User: The target is the tail collar domain from Rivihabitans pingtungensis.

Target sequence: MEAFIGTIMPWAGNYVPQGWLACDGATYSFMQQSQFQALYAVIGNTYGGSSAAQTFAVPDLRGRVPMGAGNALRPGTVTTLSVGAGTTQLPALAVNYIICYNGLFPMRDD

Starting nanobody, numbered sequentially along the chain: QVQLQESGGGLVQAGGSLRLSCTYSGQISDVIAFGWFRQAPGKERETVATILKDGTFTQYADAVKGRFTISRDNAKDTVYLEMNSLKPEDTAVYYCASLERSYTLRRKYNWGQGTQVTVSS

Co-folded model of the target and the binder:
Amino acid sequence: MEAFIGTIMPWAGNYVPQGWLACDGATYSFMQQSQFQALYAVIGNTYGGSSAAQTFAVPDLRGRVPMGAGNALRPGTVTTLSVGAGTTQLPALAVNYIICYNGLFPMRDD
Amino acid sequence: QVQLQESGGGLVQAGGSLRLSCTYSGQISDVIAFGWFRQAPGKERETVATILKDGTFTQYADAVKGRFTISRDNAKDTVYLEMNSLKPEDTAVYYCASLERSYTLRRKYNWGQGTQVTVSS
């Protein structure tokens, strides 16, 4: 399966596929874990970690709804949404999210 | 900010070899990767090979795997493309590019002027 490195997708499988990581907010060393260097190049420290510590984090989507980023809400921002009259509940179904670390590097002419 | 200049193109017979050079200058602190691209007549420009700035990751298009090697010499500020077992299908203008880290969805490339590679049968 050839996805772009940095692709996030919902995943219903029993285990994370080879070449992917769970979006669980974990921190990785791009110096000691060389398999993640390309992912770091794509996402940087947008979701955590520190370049000074030679680390980065994947997004933490556990218990969160991903939403479109833009001028008012930059990538990596954690926020809460108000719905209805305060006590309104929305039906939801939890699925895992995964991010690709081994795939196509997104350096293409488009 | 970053300037790139390709060299090493030319005419070569099928089965032959060439090494392309891409000399870069300017501030590369925001560069995350360098790459070689090619554009054959009447076709869209396509990625050939990619190397991270620190040389720790490379990736190749399927059509060139096992035949082409991308490398970088930091002392000479140069990215290379070693092309072996060349085929007429490799005929194209080859471009060097650098990709800068962006905090928007927009890609920021710096492109060289290109160098012609012609592989005769």

Expert: All structures and binding outcomes here are computer predictions, not measurements.

User: What do the binder edits F57W, Y103G, R107P and Y109V do?

Expert: They are predicted to impair binding severely. In the starting binder, F57 rests against target A38 and F105, while Y109 lies against target M107 and R108 and hydrogen bonds to the R108 backbone. The variant cannot be placed reliably, so its contacts cannot identify a culprit. The starting design remains the current lead.

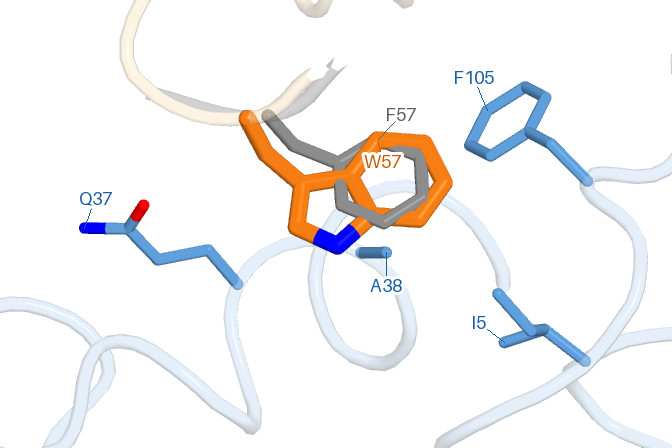
Binder edit F57W, with the old side chain in gray, the new one in orange, and target I5, Q37, A38 and F105 in blue. In every panel, a dashed line is a polar contact in that particular model; the discussion ignores those that don't recur across predictions.

User: What about F57W with Y109S?

Expert: This pair is predicted to be neutral and is not kept. The larger W57 ring retains target A38 and F105 and also reaches I5. Binder S109 only grazes target M107, giving up the tyrosine's packing and hydrogen bond. A gain at one position may offset a loss at the other.

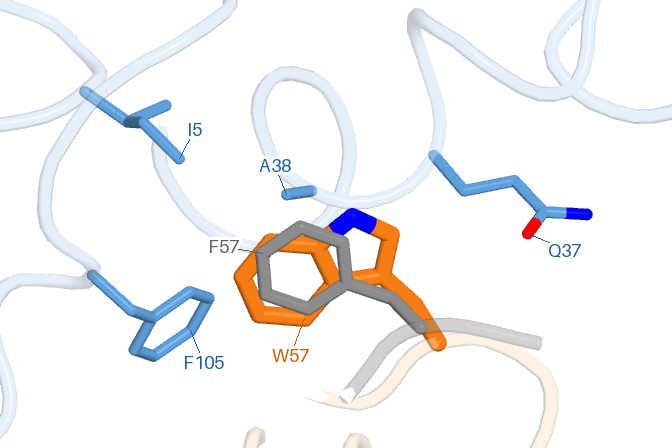
F57W beside target I5, Q37, A38 and F105.

User: How do F34L and G35I fare?

Expert: Predicted binding is far weaker. Both original CDR1 residues lightly brush target M107, and the variant has no dependable bound arrangement. Isoleucine may need room that glycine does not, or losing the phenylalanine may disturb the binder's fold.

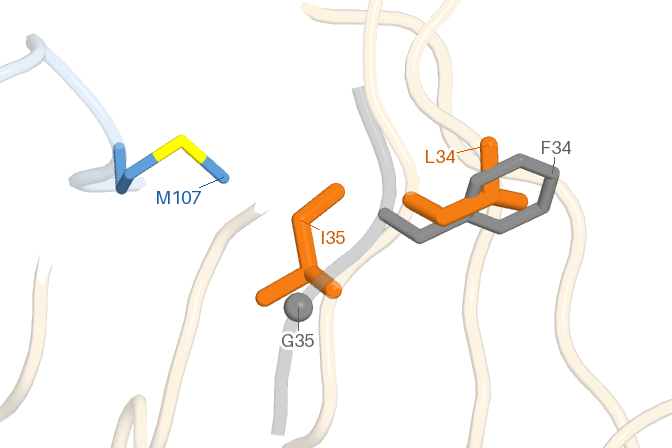
G35I and F34L near target M107.

User: And F34Y, T50S, L52D and R101T?

Expert: The set is predicted to be strongly deleterious. In the current lead, T50 contacts target F105 and M107, L52 contacts target Q37, A41 and F105, and R101 hydrogen bonds to the target A41 backbone. A charged aspartate could be costly in the largely nonpolar surroundings of position 52, but there is no reliable complex to confirm this.

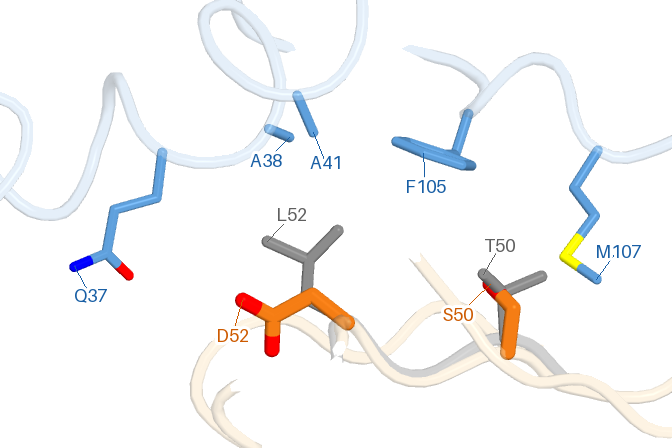
L52D and T50S overlaid on the earlier pose, with target Q37, A38, A41, F105 and M107.

User: What happens with G35P and L99W?

Expert: They are predicted to impair binding greatly. Binder G35 and L99 both sit by target M107, with the leucine making the firmer contact. The variant finds no clear placement. Proline could strain the backbone, and tryptophan could crowd the methionine.

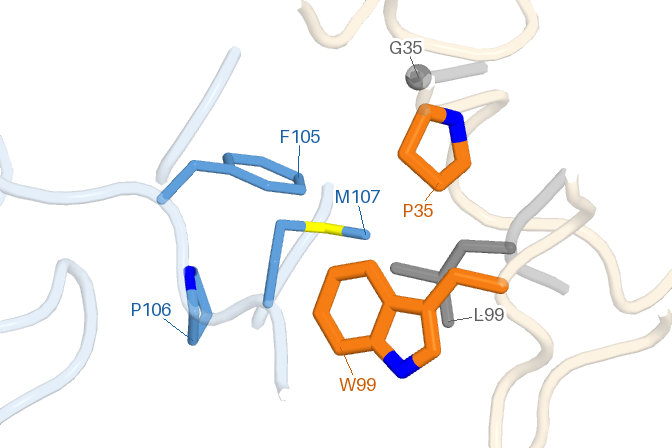
L99W and G35P with target F105, P106 and M107.

User: And L99W paired with R101W?

Expert: Predicted binding is again much weaker. Large rings replace the leucine against target M107 and the arginine bonded to target A41, and their new contacts are uncertain. L99W is common to this design and the previous one, which makes it suspect, though it is not tested alone.

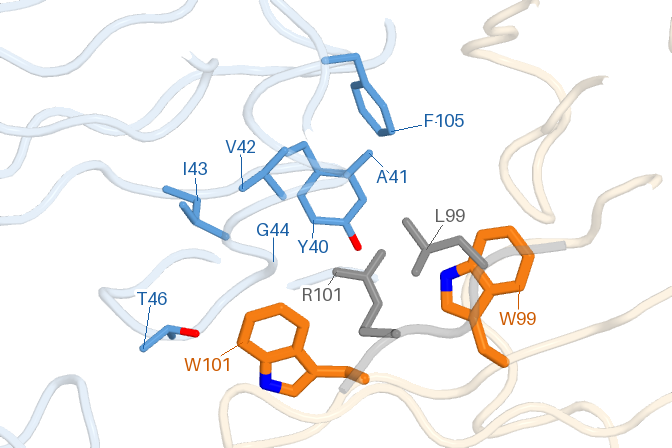
R101W and L99W with target Y40, A41, G44 and F105.

User: What do L52V, D54Y, R107A and Y109S give?

Expert: They are predicted to improve binding, and this design becomes the current lead. The shorter V52 keeps target A41 and F105 but releases Q37. Y54 skims target F30, Q37 and Y40, where aspartate had no lasting contact. A107 and S109 graze target R108 and D110, replacing a disengaged arginine and a well-packed tyrosine.

Elsewhere, binder I32 gains target A41, and T56 swaps its earlier contacts with target Q37 for a backbone hydrogen bond. The binder may be settling differently, and no single edit can take the credit.

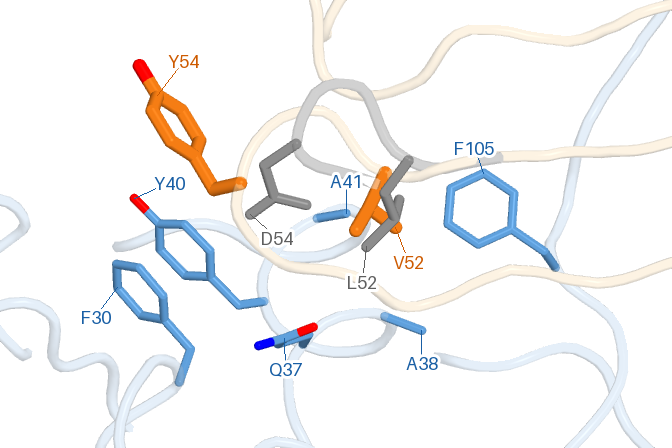
L52V and D54Y with target F30, Q37, Y40, A41 and F105.

User: On that design, what about F57W and T104I?

Expert: Predicted binding is stronger, so both edits join the current lead. W57 adds target I5 while keeping A38, F105 and a backbone hydrogen bond to Q37. Neither residue at binder position 104 makes steady contact. Tryptophan's broader coverage of the hydrophobic patch is thus the likelier cause, although other contacts also shift, with binder L99 gaining target R108.

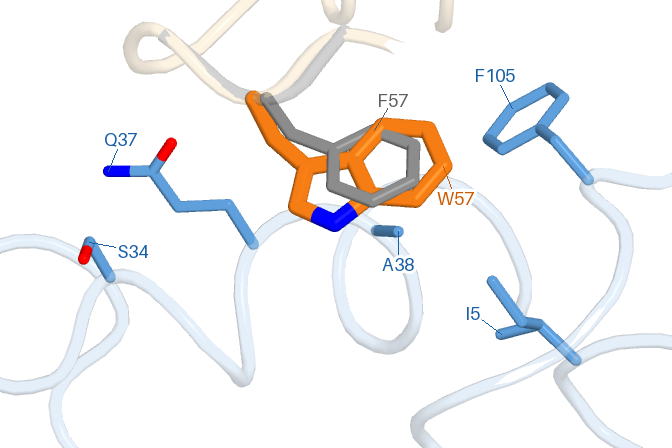
F57W among target I5, S34, Q37, A38 and F105.

User: How about I32V, V52P, T56W and A107G?

Expert: These are predicted to be highly deleterious. In the current lead, I32 and V52 both meet target A41, V52 also meets Q37 and A38, and T56 has its backbone bond to target Q37. Proline or tryptophan might distort this part of CDR2, but the variant's position is too uncertain to tell.

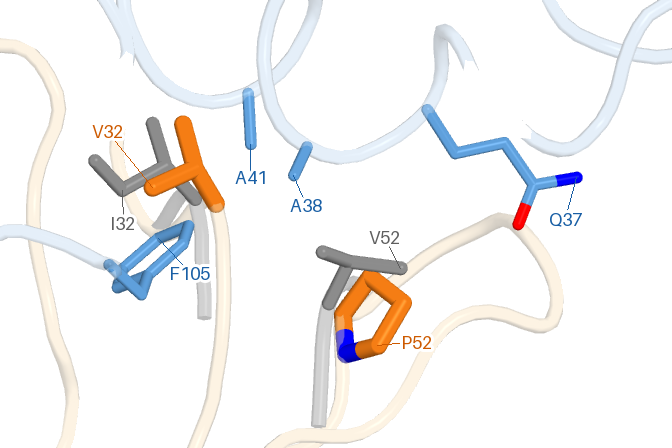
I32V and V52P overlaid on the earlier pose, with target Q37, A38, A41 and F105.

User: What comes of R101L and I104T?

Expert: The pair is predicted to be beneficial and is carried forward. L101 gives up the arginine's hydrogen bonds to the backbone of target Y40 and A41 without finding a new partner, and binder position 104 stays disengaged. Binder F37 gains target D109, while Y103 loses target R74. These contacts do not readily explain the improvement.

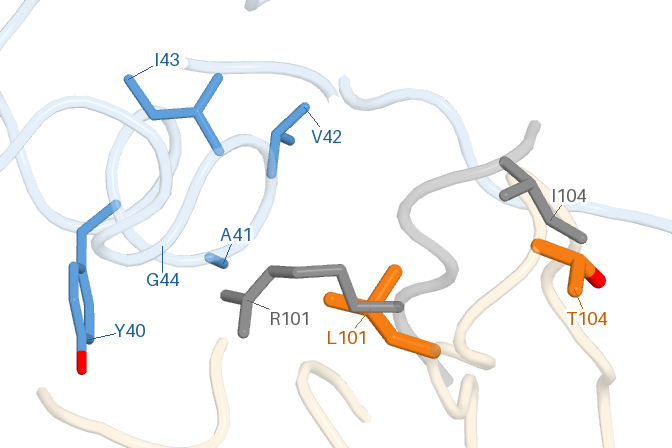
R101L and I104T with target Y40 through G44.

User: And G35A, G55D, T56R and S109N?

Expert: Predicted binding is far weaker, despite added contacts. A35 presses on target M107, R56 reaches target S34 and the M31 backbone, and N109 adds packing against target R108. D55, like the glycine before it, only skims target Q37. Binder W57, however, loses its backbone bond to Q37, which suggests that the additions come at the cost of CDR2 geometry.

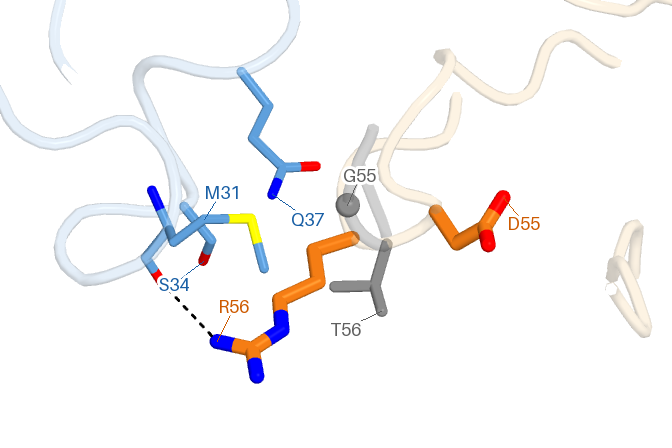
T56R and G55D beside target M31, S34 and Q37.

User: What do T104I and L105I change?

Expert: They are predicted to be neutral, and the current lead stands. Neither original residue holds the target steadily. I104 now just brushes target N71 and I105 remains free, consistent with so little change.

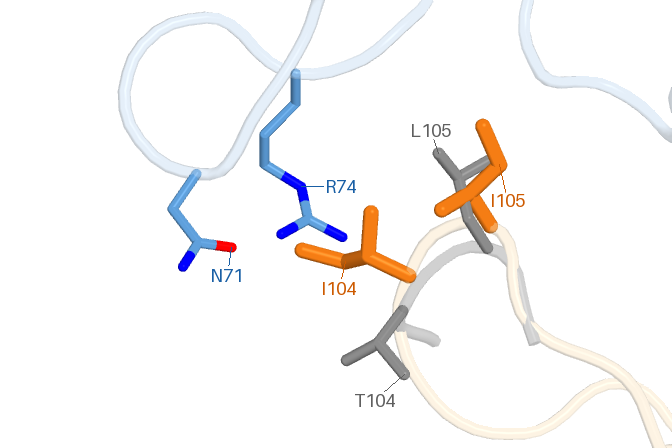
T104I and L105I with target N71 and R74.

User: What about T50Y and S109Q?

Expert: They are predicted to impair binding sharply. Y50 keeps target F105 and M107 and adds a hydrogen bond to the M107 backbone. Q109 keeps the serine's bond to target R108 and adds packing there. But binder R45 loses its salt bridge to target D109, and L99 loses target R108. The larger side chains may displace this target loop.

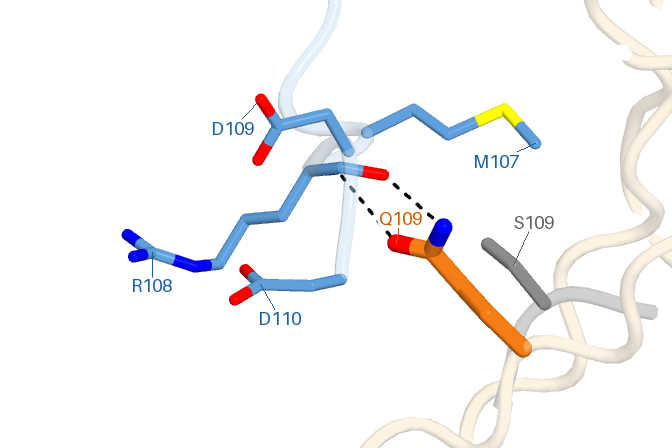
S109Q alongside target M107, R108, D109 and D110.

User: How do I32A and T50I compare with the current lead?

Expert: Predicted binding is weaker. A32 still meets target A41, and I50 still meets target F105 and M107. Around them, binder L99 gains target F105, but F37 loses target D109 and V52 loses target A38. Changing side-chain size may disturb neighbors even when the direct partners stay the same.

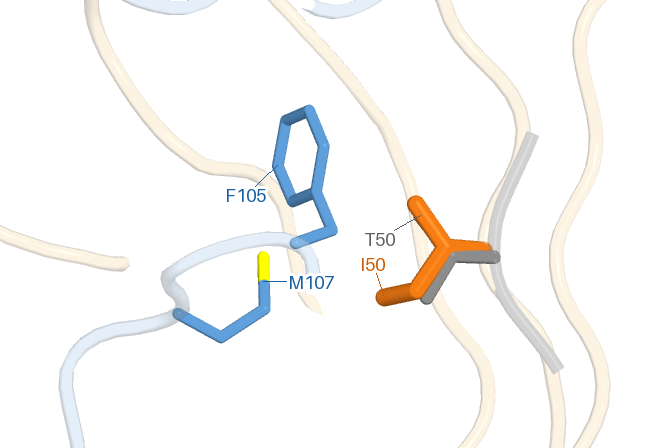
T50I with target F105 and M107.

User: And I32F, A33G, T50V and T56S?

Expert: This design is predicted to be very deleterious. F32 adds target Y40, and V50 and S56 preserve their predecessors' contacts, but G33 loses the alanine's contact with target F105. That missing methyl group may matter, as may the threonine hydroxyl lost at position 50. Binder F37 and V52 again lose target D109 and A38, respectively.

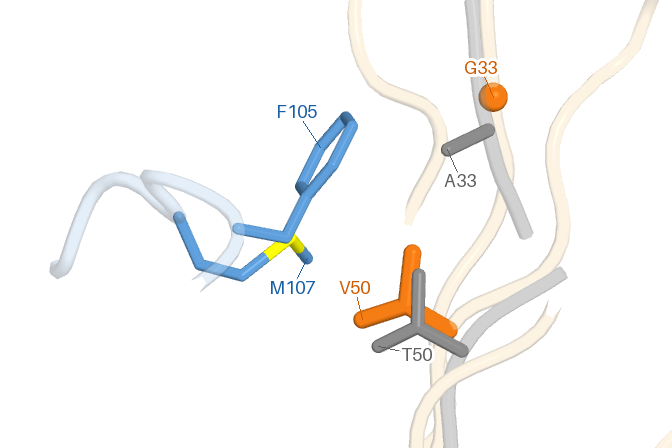
T50V and A33G with target F105 and M107.

User: What happens with V52F, Y54L, Y103F and A107F?

Expert: Predicted binding is much weaker. In the current lead, V52 fits against target Q37 and A38, and A107 makes a backbone hydrogen bond to target R108. Phenylalanine may be too bulky at either site, though no trustworthy complex emerges to show it.

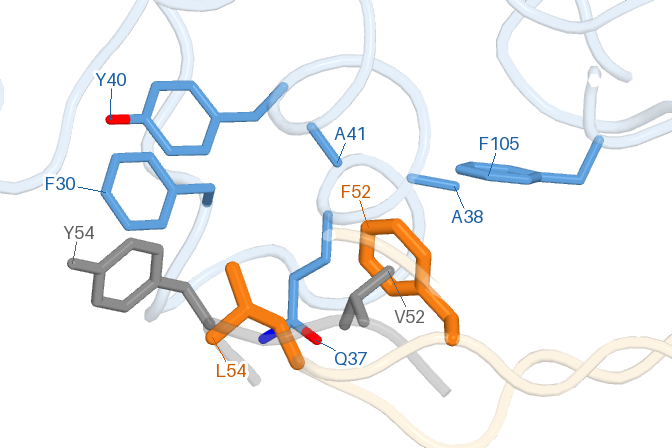
V52F and Y54L with target F30, Q37, A38, Y40 and F105.

User: And D30N, Y54V, Y103G and T104I?

Expert: These are predicted to improve binding, making this the current lead. V54 nestles against target F30 and Y40, which tyrosine only skimmed, so a compact hydrophobic group seems to suit those rings. I104 now lies against target R74, where threonine had no steady partner. Binder positions 30 and 103 make no lasting contact before or after. Glycine might help CDR3 bring I104 into place, but the edits are not separated.

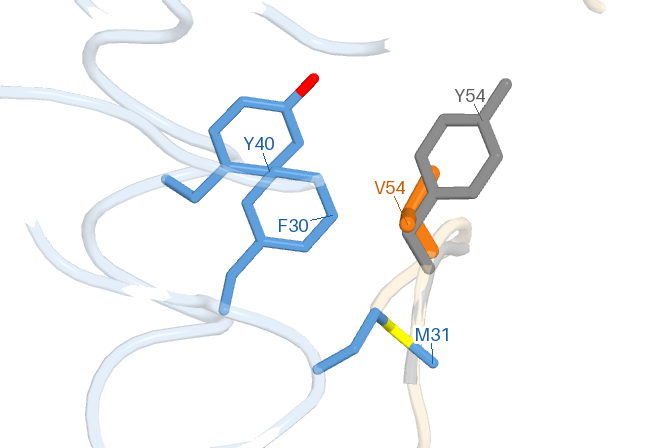
Y54V beside target F30, M31 and Y40.

User: Which design is best overall, and what does this target want?

Expert: That last design is best, with far stronger predicted binding than the start and a confidently modelled interface. It carries D30N, L52V, D54V, F57W, R101L, Y103G, T104I, R107A and Y109S.

Final sequence: QVQLQESGGGLVQAGGSLRLSCTYSGQISNVIAFGWFRQAPGKERETVATIVKVGTWTQYADAVKGRFTISRDNAKDTVYLEMNSLKPEDTAVYYCASLELSGILRAKSNWGQGTQVTVSS

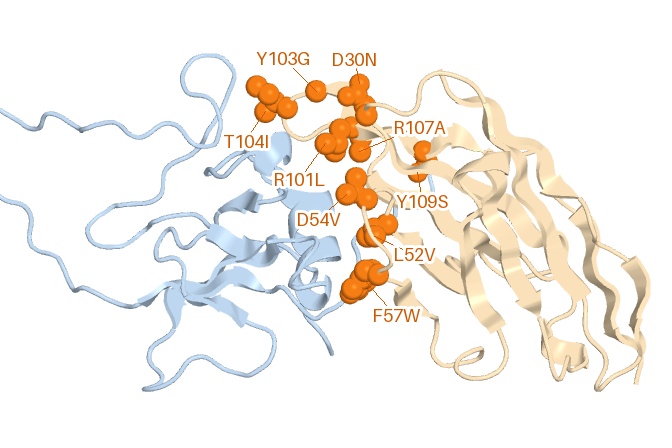
The final complex, with the target in pale blue, the binder in pale orange and side chains that differ from the start as orange spheres.

The predictions favor a close fit around target F105 and M107, supplied by binder A33, F37, T50, W57 and L99. They favor a broad aromatic ring at binder position 57 to reach target I5, and compact hydrophobic residues at 52 and 54 against the target's Q37 to A41 stretch and F30. Binder I32 and I104 add aliphatic contacts with target A41 and R74.

The favored polar contacts are the salt bridge from binder R45 to target D109, backbone bonds from T56 and W57 to target Q37, and bonds from Q59 and S109 to the target backbone at G103, F105 and R108.

With the caution that every edit comes in a group, the predictions argue against replacing binder G35 or T50, putting tryptophan at 99, or putting aspartate, proline or phenylalanine at 52. They favor preserving the existing fit over adding contacts that disrupt it.